# Substitutions in an antibody Fv directed at ClpS

A phenylalanine on a helix of the bacterial ATP-dependent Clp protease adapter protein ClpS offers an aromatic ring in a largely polar site, among aspartates, histidines and arginines. The binder modelled against this site is an antibody Fv, made of a heavy and a light variable domain.

Target sequence: MAAETLTLPKKKTDTRPKDDVKKQPPYHVILLNDDDHTFDYVIHMMQTLFGYPREKGYQIALEVHTKGRAIVLTTTKEHAELKRDQIHAFGPDPLLPRSKGSMSAVIEPAE

Starting Fv: VH: EVQLVESGGGLVQPGGSLRLSCAASGFTSEYDIIVWVRQAPGKGLEWVAFIILYGGNTYYADTMKGRFTISRDNSKNTLYLQMNSLRAEDTAVYYCTRSPATVPQLLVWGQGTLVTVSS VL: DIQMTQSPSSLSASVGDRVTITCSASSSVNNVYWYQQKPGKSPKPWIYRTSSLESGVPSRFSGSGSGTDFTLTISSLQPEDFATYYCQHYYNGKYTFGQGTKVEIK

Computed backbone of the complex, before any changes:
């Protein structure tokens, strides 16, 4: 319900210092288009790094290819950094001899 | 490495039909595209048609639409180009090519098969 | 639809000459792809993404350009460079080739 505003009162029992509960915004992990990688590669990487089923990996590959980029995960900043680094370490595409290295990814705050 | 071999070319009368074959050997991906390109004697390259293997969608150059049809053998790694209502201007060497869907370039080429449309 | 026009249609040059082939698109394109074809043989991928050499292509070849104007250059022509060169573009379900440039060695 878009019109429903659920304002939860601050719990009286939360006695931890406020700096201990401070939260960061979520981050997007964004895969960038690269003609040196096949759909096979993207699907395999999505399965390996994110546990996504084949069809989701295919839709991500298609979106990256057609729109230049796709959000592959939205998560905490630290987790997004790890996943970006894993993408950057995934290596060249063995099906394309011209492929020299990994695809590129960036992270961005979700808001 | 993928290798492609075209076959089925030959001499045919105007108005006739031929079916060309494109057979692949080596490792292939279901996410590849197959593109037919032709070259008339002494002329340049001309796109004919292509198929995206995943999903089976086909695309044709405007001048070929309605006369040429791509099909495939579900049990074999072979693609066909059915050519109907052939005309003298269809005389050419026909190449099949294969590339990953993300690559705008035609990477692997067969040796070509000659189609001659003559009385 | 985008048309690709190559210039010149043919040229003759001496071994050691610098040769430049142009490919002009009817509207702006991101990249072009070049092929070398020798008589009686199928085309070979030669330059991809405008400026990158395929594996095995000699370093005397280079590609450049952006927008509507693209070039293939041979810095020092060799006898084995006798061939016809084609530029190519892909957009929205269509492949488009230039008409080709035949390079002959004097």
């Amino acid at each position: 319900m878009a019109a429903e505003t659920l304002t939860l009162p601050k719990k009286k029992t939360d006695t931890r210092p406020k700096d201990d509960v401070k939260k960061q915004p979520p981050y997007h992990v964004i895969l960038l288009n690269d003609d040196d990688h096949t759909f096979d590669y993207v699907i395999h990487m999505m399965q390996t790094l994110f546990g996504y089923p084949r069809e989701k990996g295919y839709q991500i590959a298609l979106e990256v290819h057609t729109k230049g980029r796709a959000i592959v995960l939205t998560t905490t900043k630290e987790h997004a950094e790890l996943k970006r680094d894993q993408i950057h370490a995934f290596g060249p595409d063995p099906l394309l001899p011209r492929s020299k290295g990994s695809m590129s990814a960036v992270i961005e705050p979700a808001e | 490495e993928v290798q492609l071999v075209e076959s089925g070319g030959g001499l045919v009368q105007p108005g006739g039909s031929l079916r060309l074959s494109c057979a692949a050997s080596g490792f292939t991906s279901e996410y590849d595209i197959i593109v037919w390109v032709r070259q008339a004697p002494g002329k340049g390259l001309e796109w004919v048609a292509f198929i995206i293997l995943y999903g089976g969608n086909t695309y044709y150059a405007d001048t070929m639409k309605g006369r040429f049809t791509i099909s495939r053998d579900n049990s074999k790694n072979t693609l066909y180009l059915q050519m109907n209502s052939l005309r003298a201007e269809d005389t050419a060497v026909y190449y099949c090519t294969r590339s990953p869907a993300t690559v705008p370039q035609l990477l692997v080429w067969g040796q070509g098969t000659l189609v001659t449309v003559s009385s | 639809d985008i048309q690709m026009t190559q210039s010149p249609s043919s040229l003759s040059a001496s071994v050691g000459d610098r040769v430049t082939i142009t490919c002009s698109a009817s509207s702006s394109v991101n990249n072009v792809y070049w092929y070398q074809q020798k008589p009686g043989k199928s085309p070979k991928p030669w330059i991809y993404r405008t400026s990158s050499l395929e594996s095995g292509v000699p370093s005397r070849f280079s590609g450049s350009g952006s927008g509507t104007d693209f070039t293939l250059t041979i810095s020092s022509l060799q006898p084995e460079d006798f061939a016809t060169y084609y530029c190519q573009h892909y957009y929205n379900g269509k492949y488009t080739f230039g008409q080709g440039t035949k390079v002959e060695i004097k």

All structures and outcomes here are computed predictions, and none has been checked by experiment. Numbering is sequential along each chain and follows no antibody scheme. Binder residues are marked heavy or light, and all others belong to the target.

In the starting model, heavy Y31 lies against target F39 and Y58, while the CDR-H3 loop reaches from D35 to H65 and L96. Salt bridges join heavy E30 to target R54, light R49 to D36, and light E54 to R98. Each mutant is built on and compared with the baseline, the best design so far.

## Heavy Y31H and heavy T102S

Heavy Y31, in CDR-H1, touches F39, D40, I43 and Y58 and hydrogen-bonds to target R54. Heavy T102, in CDR-H3, bonds to the H37 backbone and rests against T38, F39 and H65.

Predicted affinity is far lower, and the model cannot place the mutant reliably. Shrinking the well-connected tyrosine is a plausible cause, but the two effects cannot be separated.

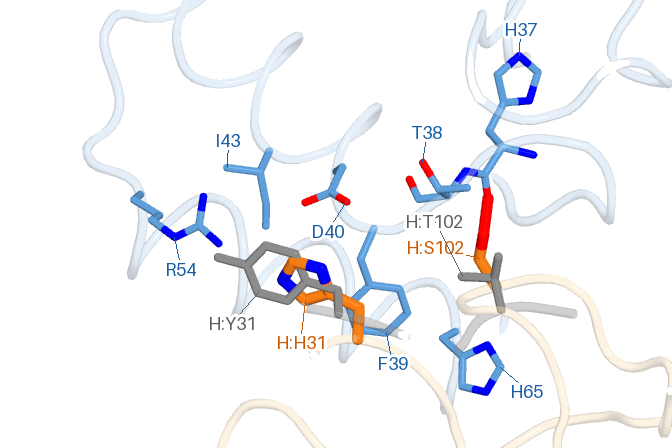
Heavy Y31H and T102S near target H37, F39, R54 and H65, with old side chains in gray, new ones in orange and target residues in blue. Dashes in these pictures mark polar contacts in a single prediction; some don't hold up in repeat predictions, and the text doesn't count them.

## Heavy V103N and light Y48G

Heavy V103 makes a hydrophobic contact with L96, and the framework residue light Y48 lies against R98.

This pair also gives much lower predicted affinity, with no dependable binding geometry. Asparagine is a polar partner for leucine, and glycine offers arginine no ring to lean on, so either could be responsible.

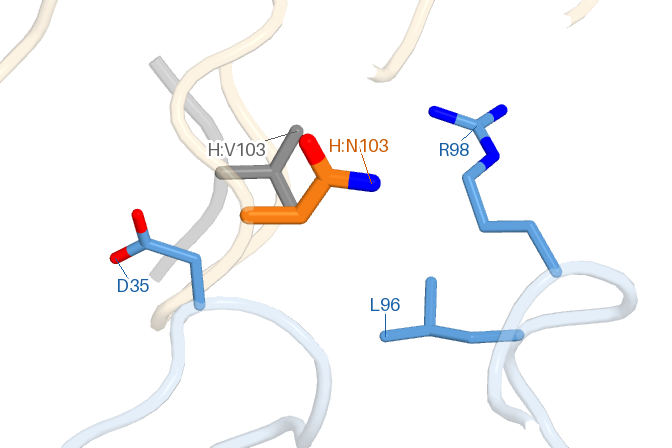
Heavy V103N with target D35, L96 and R98.

## Heavy S29Y and heavy L107F

Heavy S29, in CDR-H1, hydrogen-bonds to D40, while heavy L107, in CDR-H3, only grazes L96 and R98.

With both made aromatic, predicted affinity is far lower. The complex is too uncertain for its contacts to be read, although added bulk may disturb a loop. The starting design remains the baseline.

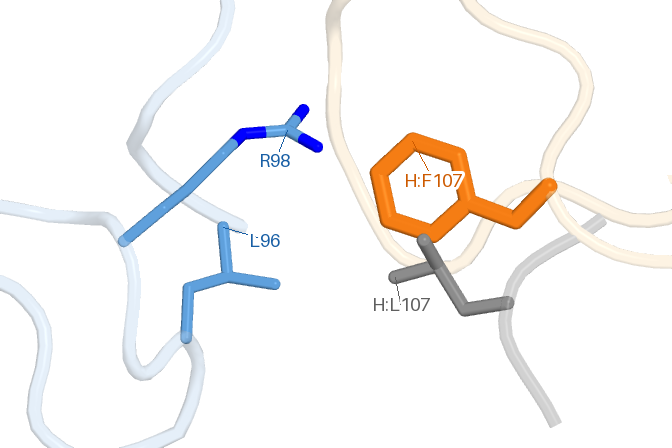
Heavy L107F beside target L96 and R98.

## Heavy T102G

This substitution removes the threonine side chain that bonds to the H37 backbone and touches T38, F39 and H65.

Predicted affinity is higher, and the mutant becomes the baseline. The glycine itself makes only glancing contact, but neighbouring heavy A101 gains a backbone-to-backbone hydrogen bond with F39. Light N30 bonds to D35, and light R49 settles against D36 and is no longer close to the like charge of R98. A smaller, more flexible residue probably lets the loop's main chain approach the target, repaying the lost contacts.

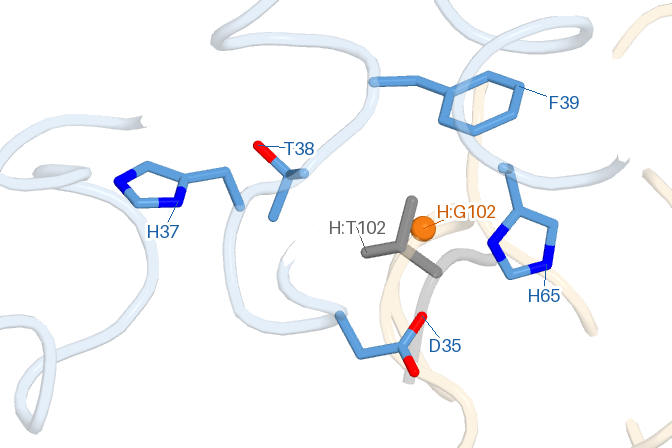
Heavy T102G among target D35, H37, T38, F39 and H65.

## Heavy Y54R

In the baseline, heavy Y54 of CDR-H2 sets its ring against target Y58.

Arginine lowers predicted affinity. It keeps contact with Y58, adds a backbone hydrogen bond there and forms a salt bridge with E55, but it also approaches the positive target R54. Heavy I52 and N57 gain contacts, while heavy S29 loses D40 and heavy P100 loses T38. Repulsion and the missing ring may together outweigh the salt bridge.

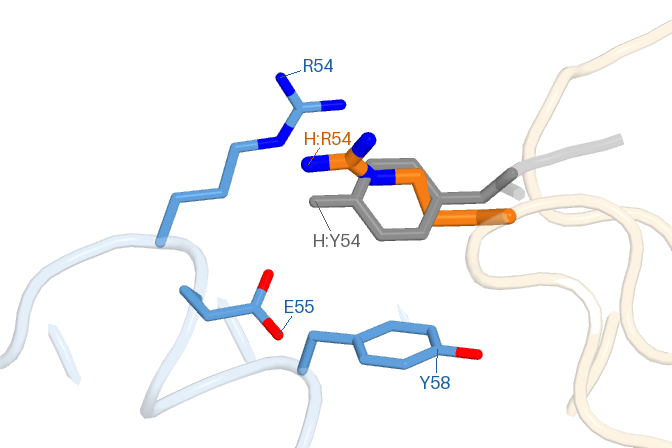
Heavy Y54R with target R54, E55 and Y58.

## Light S52N

Light S52 lies in CDR-L2 and has no persistent contact with ClpS.

Predicted affinity is essentially unchanged, and the serine stays. Asparagine finds no partner either, which probably explains why the exchange matters so little.

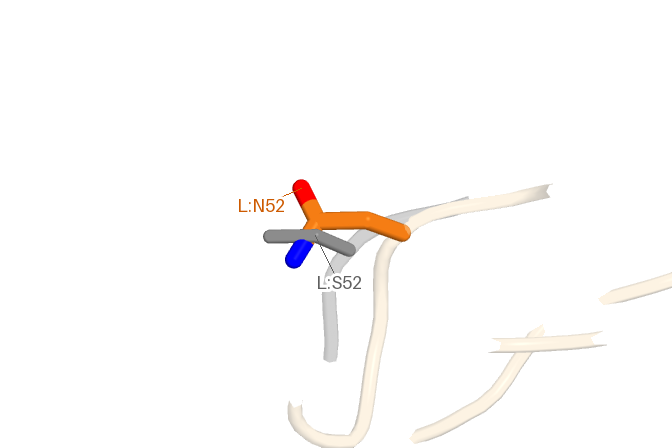
Light S52N, with no target residue near enough to draw.

## Heavy A101G

Heavy A101 engages F39 both by packing and through a hydrogen bond between the two backbones.

The mutant has about the same predicted affinity and is not retained. Glycine keeps the bond and gives up the packing. Meanwhile, heavy I33 meets H65, heavy I52 meets Y58, and light Y90 bonds to the H65 backbone, gains that may offset the loss.

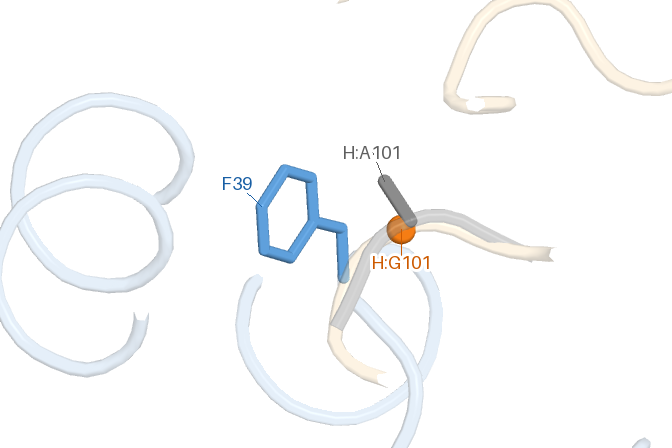
Heavy A101G beside target F39.

## Heavy A101G, heavy V103L and light Y48F

The same change beside F39 now accompanies substitutions at heavy V103, which touches L96, and light Y48, which touches R98.

Predicted affinity is far higher, and all three enter the baseline. Heavy L103 spans T38 and L96, light F48 stays against R98, and heavy G101 keeps its backbone bond. The Fv shifts, bringing heavy I33 to H65 and heavy I52 and N57 to Y58. It gives up the contacts of heavy P100 with T38, heavy Q105 with R98 and light N30 with D35.

Because heavy A101G alone is neutral, the gain seems to need at least one of its companions. The longer reach of leucine is an attractive explanation, but no mutant isolates it.

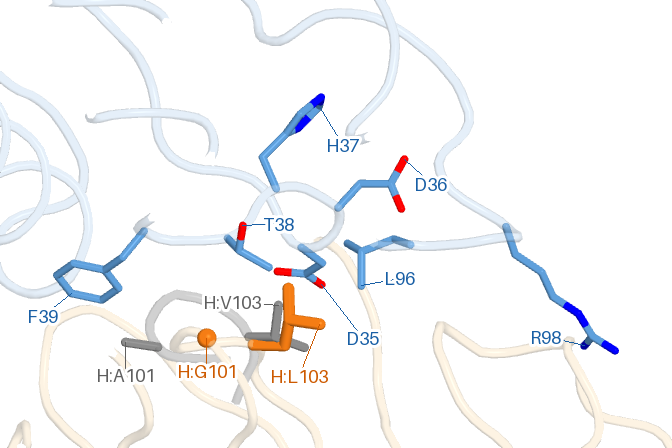
Heavy V103L and A101G near target T38, F39, L96 and R98.

## Heavy G102P

Heavy G102 only brushes F39 and H65 in the new baseline.

With proline, predicted affinity is far lower. The ring contacts D35, H37 and T38, but heavy I33 loses H65 and heavy Y59 loses L62 and T66. Proline restricts the backbone and adds bulk, so it probably gains local contact at the expense of the wider fit.

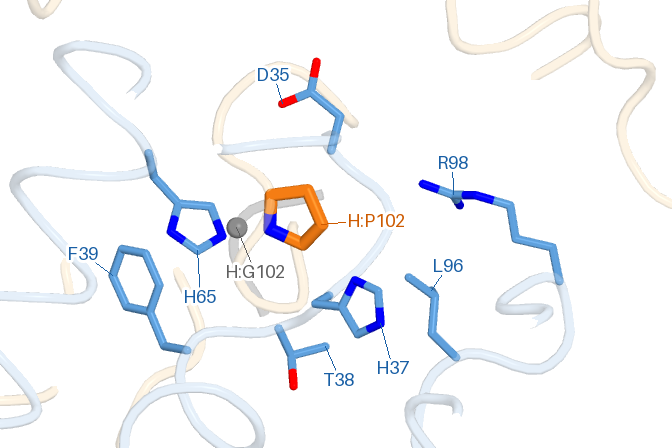
Heavy G102P among target D35, H37, T38, F39 and H65.

## Heavy I33T, heavy Y54F and heavy G102F

Heavy I33 rests on H65, which heavy G102 skims along with F39. Heavy Y54 now lies against target R54 and Y58, with a hydrogen bond to E55 and a backbone bond to Y58.

The result is a much lower predicted affinity. Heavy T33 loses H65, and heavy F54 lacks the hydroxyl for E55. Heavy F102 touches H37, T38, F39 and H65, but the bond from heavy G101 to F39 disappears, as do the contacts of heavy I52 with Y58 and heavy L103 with T38. The large ring may prop the loop away, although all three substitutions could contribute.

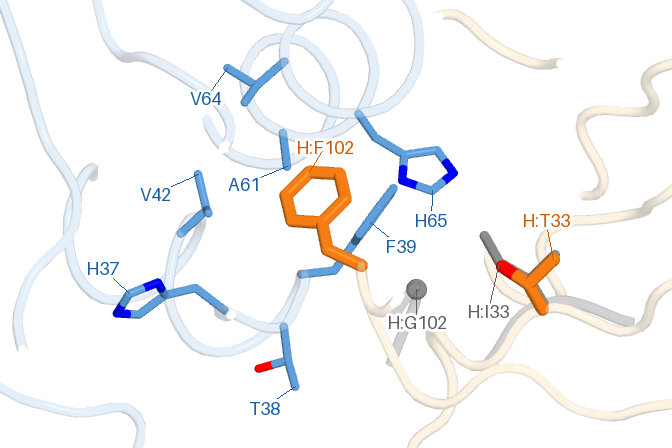
Heavy G102F and I33T near target H37, T38, F39 and H65.

## Heavy S29D, heavy Y54W and heavy P100N

Heavy S29 now scarcely reaches D40, and heavy P100 has no stable partner. Heavy Y54 contacts target R54, E55 and Y58.

Predicted affinity hardly moves, so the baseline stands. Heavy D29 and N100 make no lasting contact, while tryptophan covers the same helical residues without the tyrosine's hydrogen bonds. A broader aromatic surface may compensate for those bonds.

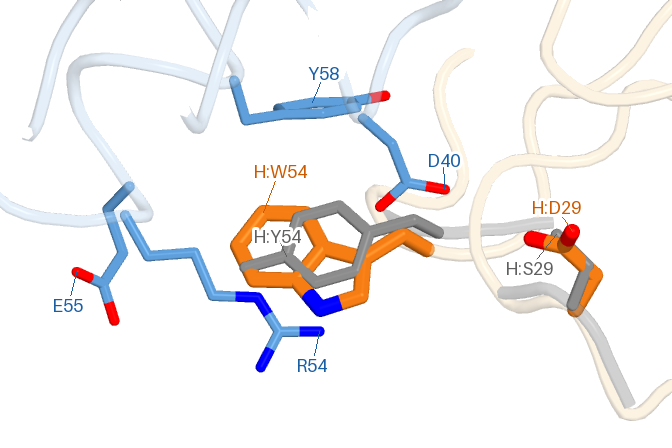
Heavy Y54W and S29D with target D40, R54, E55 and Y58.

## Heavy Y54M, light N30D and light Y33F

Heavy Y54 again starts against target R54, E55 and Y58. Light N30 and light Y33, both in CDR-L1, lie at the fringe of D35.

Predicted affinity is lower. Methionine keeps the contacts with target R54 and Y58 but loses the E55 bond, and heavy Y31 slips off Y58. Light D30 puts a negative charge beside D35, while light F33 remains marginal. Both the lost tyrosine and the charge repulsion are plausible costs.

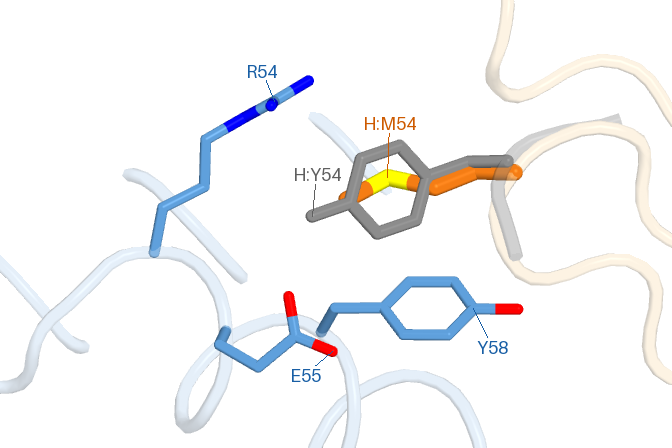
Heavy Y54M beside target R54, E55 and Y58.

## Heavy I52V and heavy P104A

Heavy I52, in CDR-H2, contacts the rings of F39 and Y58. Heavy P104, in CDR-H3, sits against D35.

The smaller pair gives higher predicted affinity and is carried forward. Both residues keep their partners. Heavy Q105 regains its hydrogen bond to R98 and light E54 its salt bridge, although light R49 moves near that same arginine. Heavy Y59 loses L62, and light N31 loses a bond to D35. A subtle reseating may favor the bonds to R98, but the contacts do not show which substitution is responsible.

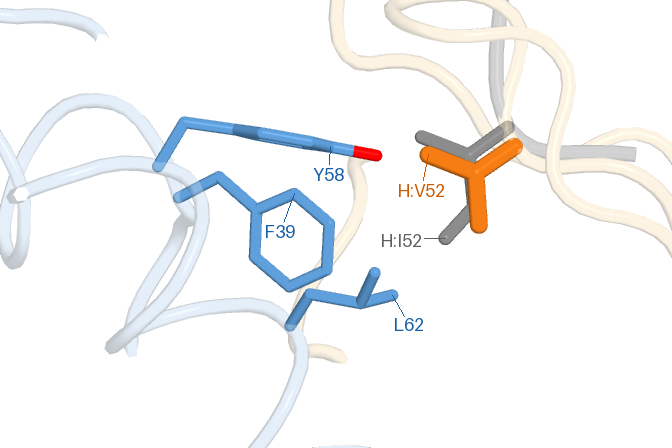
Heavy I52V with target F39, Y58 and L62.

## Heavy S29Y

Heavy S29, still at the edge of D40, now becomes tyrosine on its own.

Predicted affinity stays about level, and the substitution is dropped. The tyrosine has no consistent target contact. This hints that heavy L107F caused the earlier loss when the two were paired, though the baseline has since changed.

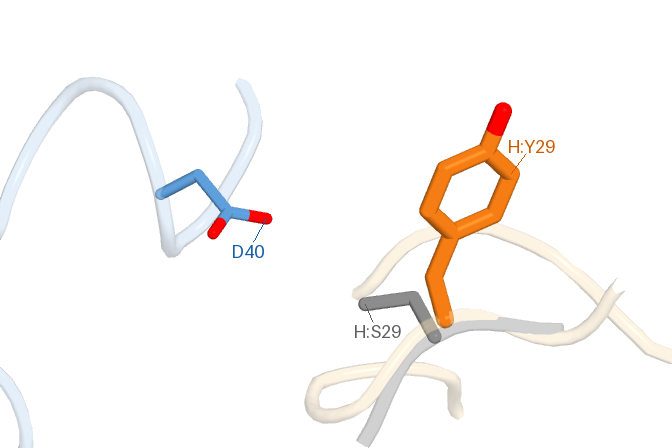
Heavy S29Y near target D40.

## Heavy N57G and light Y90R

Heavy N57, in CDR-H2, hydrogen-bonds to Y58 and touches L62. Light Y90, in CDR-L3, lies against H65 and bonds to its backbone and side chain.

This mutant's predicted affinity is lower. Arginine preserves the H65 interactions and adds a salt bridge to D35, and light R49 meets K100. However, heavy G57 loses both partners, and light N92 loses its T66 contact and its bond to the K67 backbone. These losses apparently exceed the value of the new charge pair.

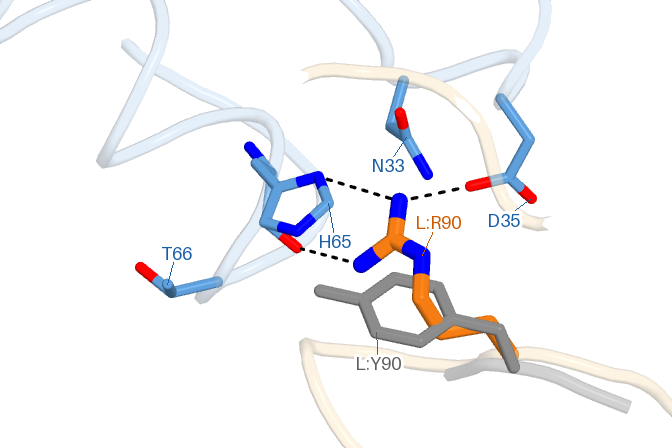
Light Y90R among target N33, D35, H65 and T66.

## Light F48Y, light S52N and light N92R

Light F48 lies against R98, and light S52 has no regular partner. Light N92, in CDR-L3, touches T66 and K67 and bonds to the backbones of K67 and G68.

Predicted affinity is about the same, and the baseline is kept. Light Y48 still meets R98, light N52 stays free, and light R92 holds only K67. Light R49 is no longer near the like charge of K100, which may balance the lost contacts.

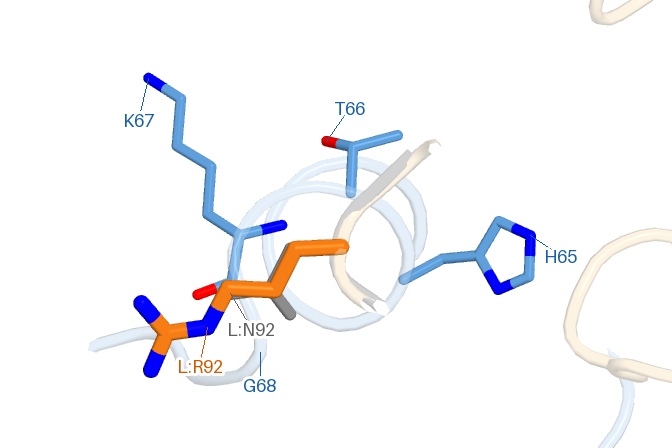
Light N92R beside target H65, T66, K67 and G68.

## Heavy Y31D and heavy V52F

Heavy Y31 contacts F39, D40, I43 and Y58 and bonds to target R54. Heavy V52 also touches F39 and Y58.

Predicted affinity is far lower. Aspartate forms a salt bridge with target R54, but it retains packing only with F39 and sits near the negative D40. Heavy F52 keeps F39 and trades Y58 for L62, H65 and T66. Target R54 also loses its salt bridge with heavy E30 and its packing with heavy Y54. Charge repulsion and excess bulk probably disrupt this cluster, in unknown proportions.

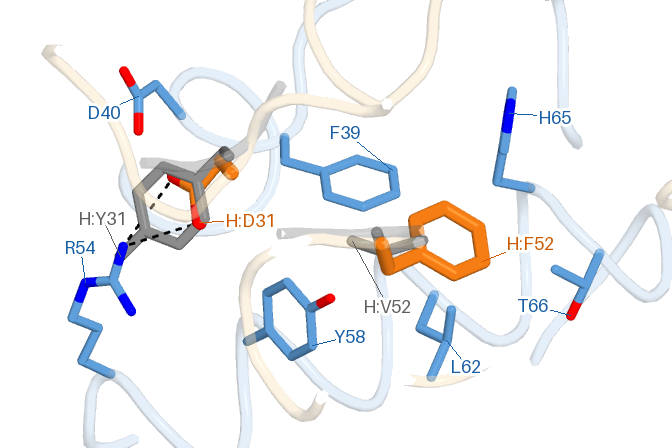
Heavy Y31D and V52F near target F39, D40, R54, Y58 and H65.

## The design with heavy I52V, A101G, T102G, V103L, P104A and light Y48F

The best design overall carries these six substitutions. Its predicted affinity is far higher than that of the starting Fv, and its interface is modelled with confidence.

Final Fv: VH: EVQLVESGGGLVQPGGSLRLSCAASGFTSEYDIIVWVRQAPGKGLEWVAFIVLYGGNTYYADTMKGRFTISRDNSKNTLYLQMNSLRAEDTAVYYCTRSPGGLAQLLVWGQGTLVTVSS VL: DIQMTQSPSSLSASVGDRVTITCSASSSVNNVYWYQQKPGKSPKPWIFRTSSLESGVPSRFSGSGSGTDFTLTISSLQPEDFATYYCQHYYNGKYTFGQGTKVEIK

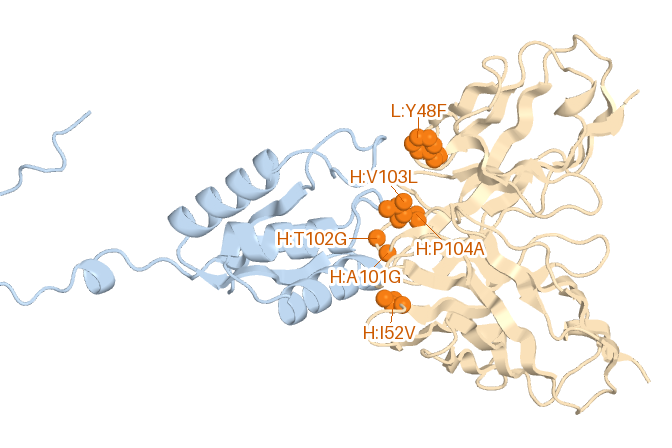
The final complex, with ClpS in pale blue, the Fv in pale orange and side chains that differ from the start as orange spheres.

## What ClpS asks of a binder

The predictions favor a compact CDR-H3 whose main chain can bond to F39. Glycine at heavy 102 is the clearest preference, since it outperforms threonine and proline in single substitutions. Glycine at heavy 101, leucine at heavy 103 against L96 and alanine at heavy 104 are favored as parts of combinations.

Along the helices, the models favor tyrosine at heavy 31, a modest aliphatic side chain at heavy 52, and tyrosine or tryptophan at heavy 54, together covering F39 and Y58. Heavy N57 adds a hydrogen bond to Y58, and heavy I33 and light Y90 hold H65. Target R98 is met by an aromatic ring at light 48 and by the polar heavy Q105 and light E54, while heavy E30 and light R49 supply opposite charges for target R54 and D36. Heavy 29 and light 52 appear to offer little.

The predictions argue against bulk or rigidity at heavy 102, against stripping the side chains that cover L96 and R98, and against new like charges beside target D35, D40 or R54. Every mutant whose new side chain forms a salt bridge has lower predicted affinity, so a charge pair should be weighed against the packing and hydrogen bonds lost with it.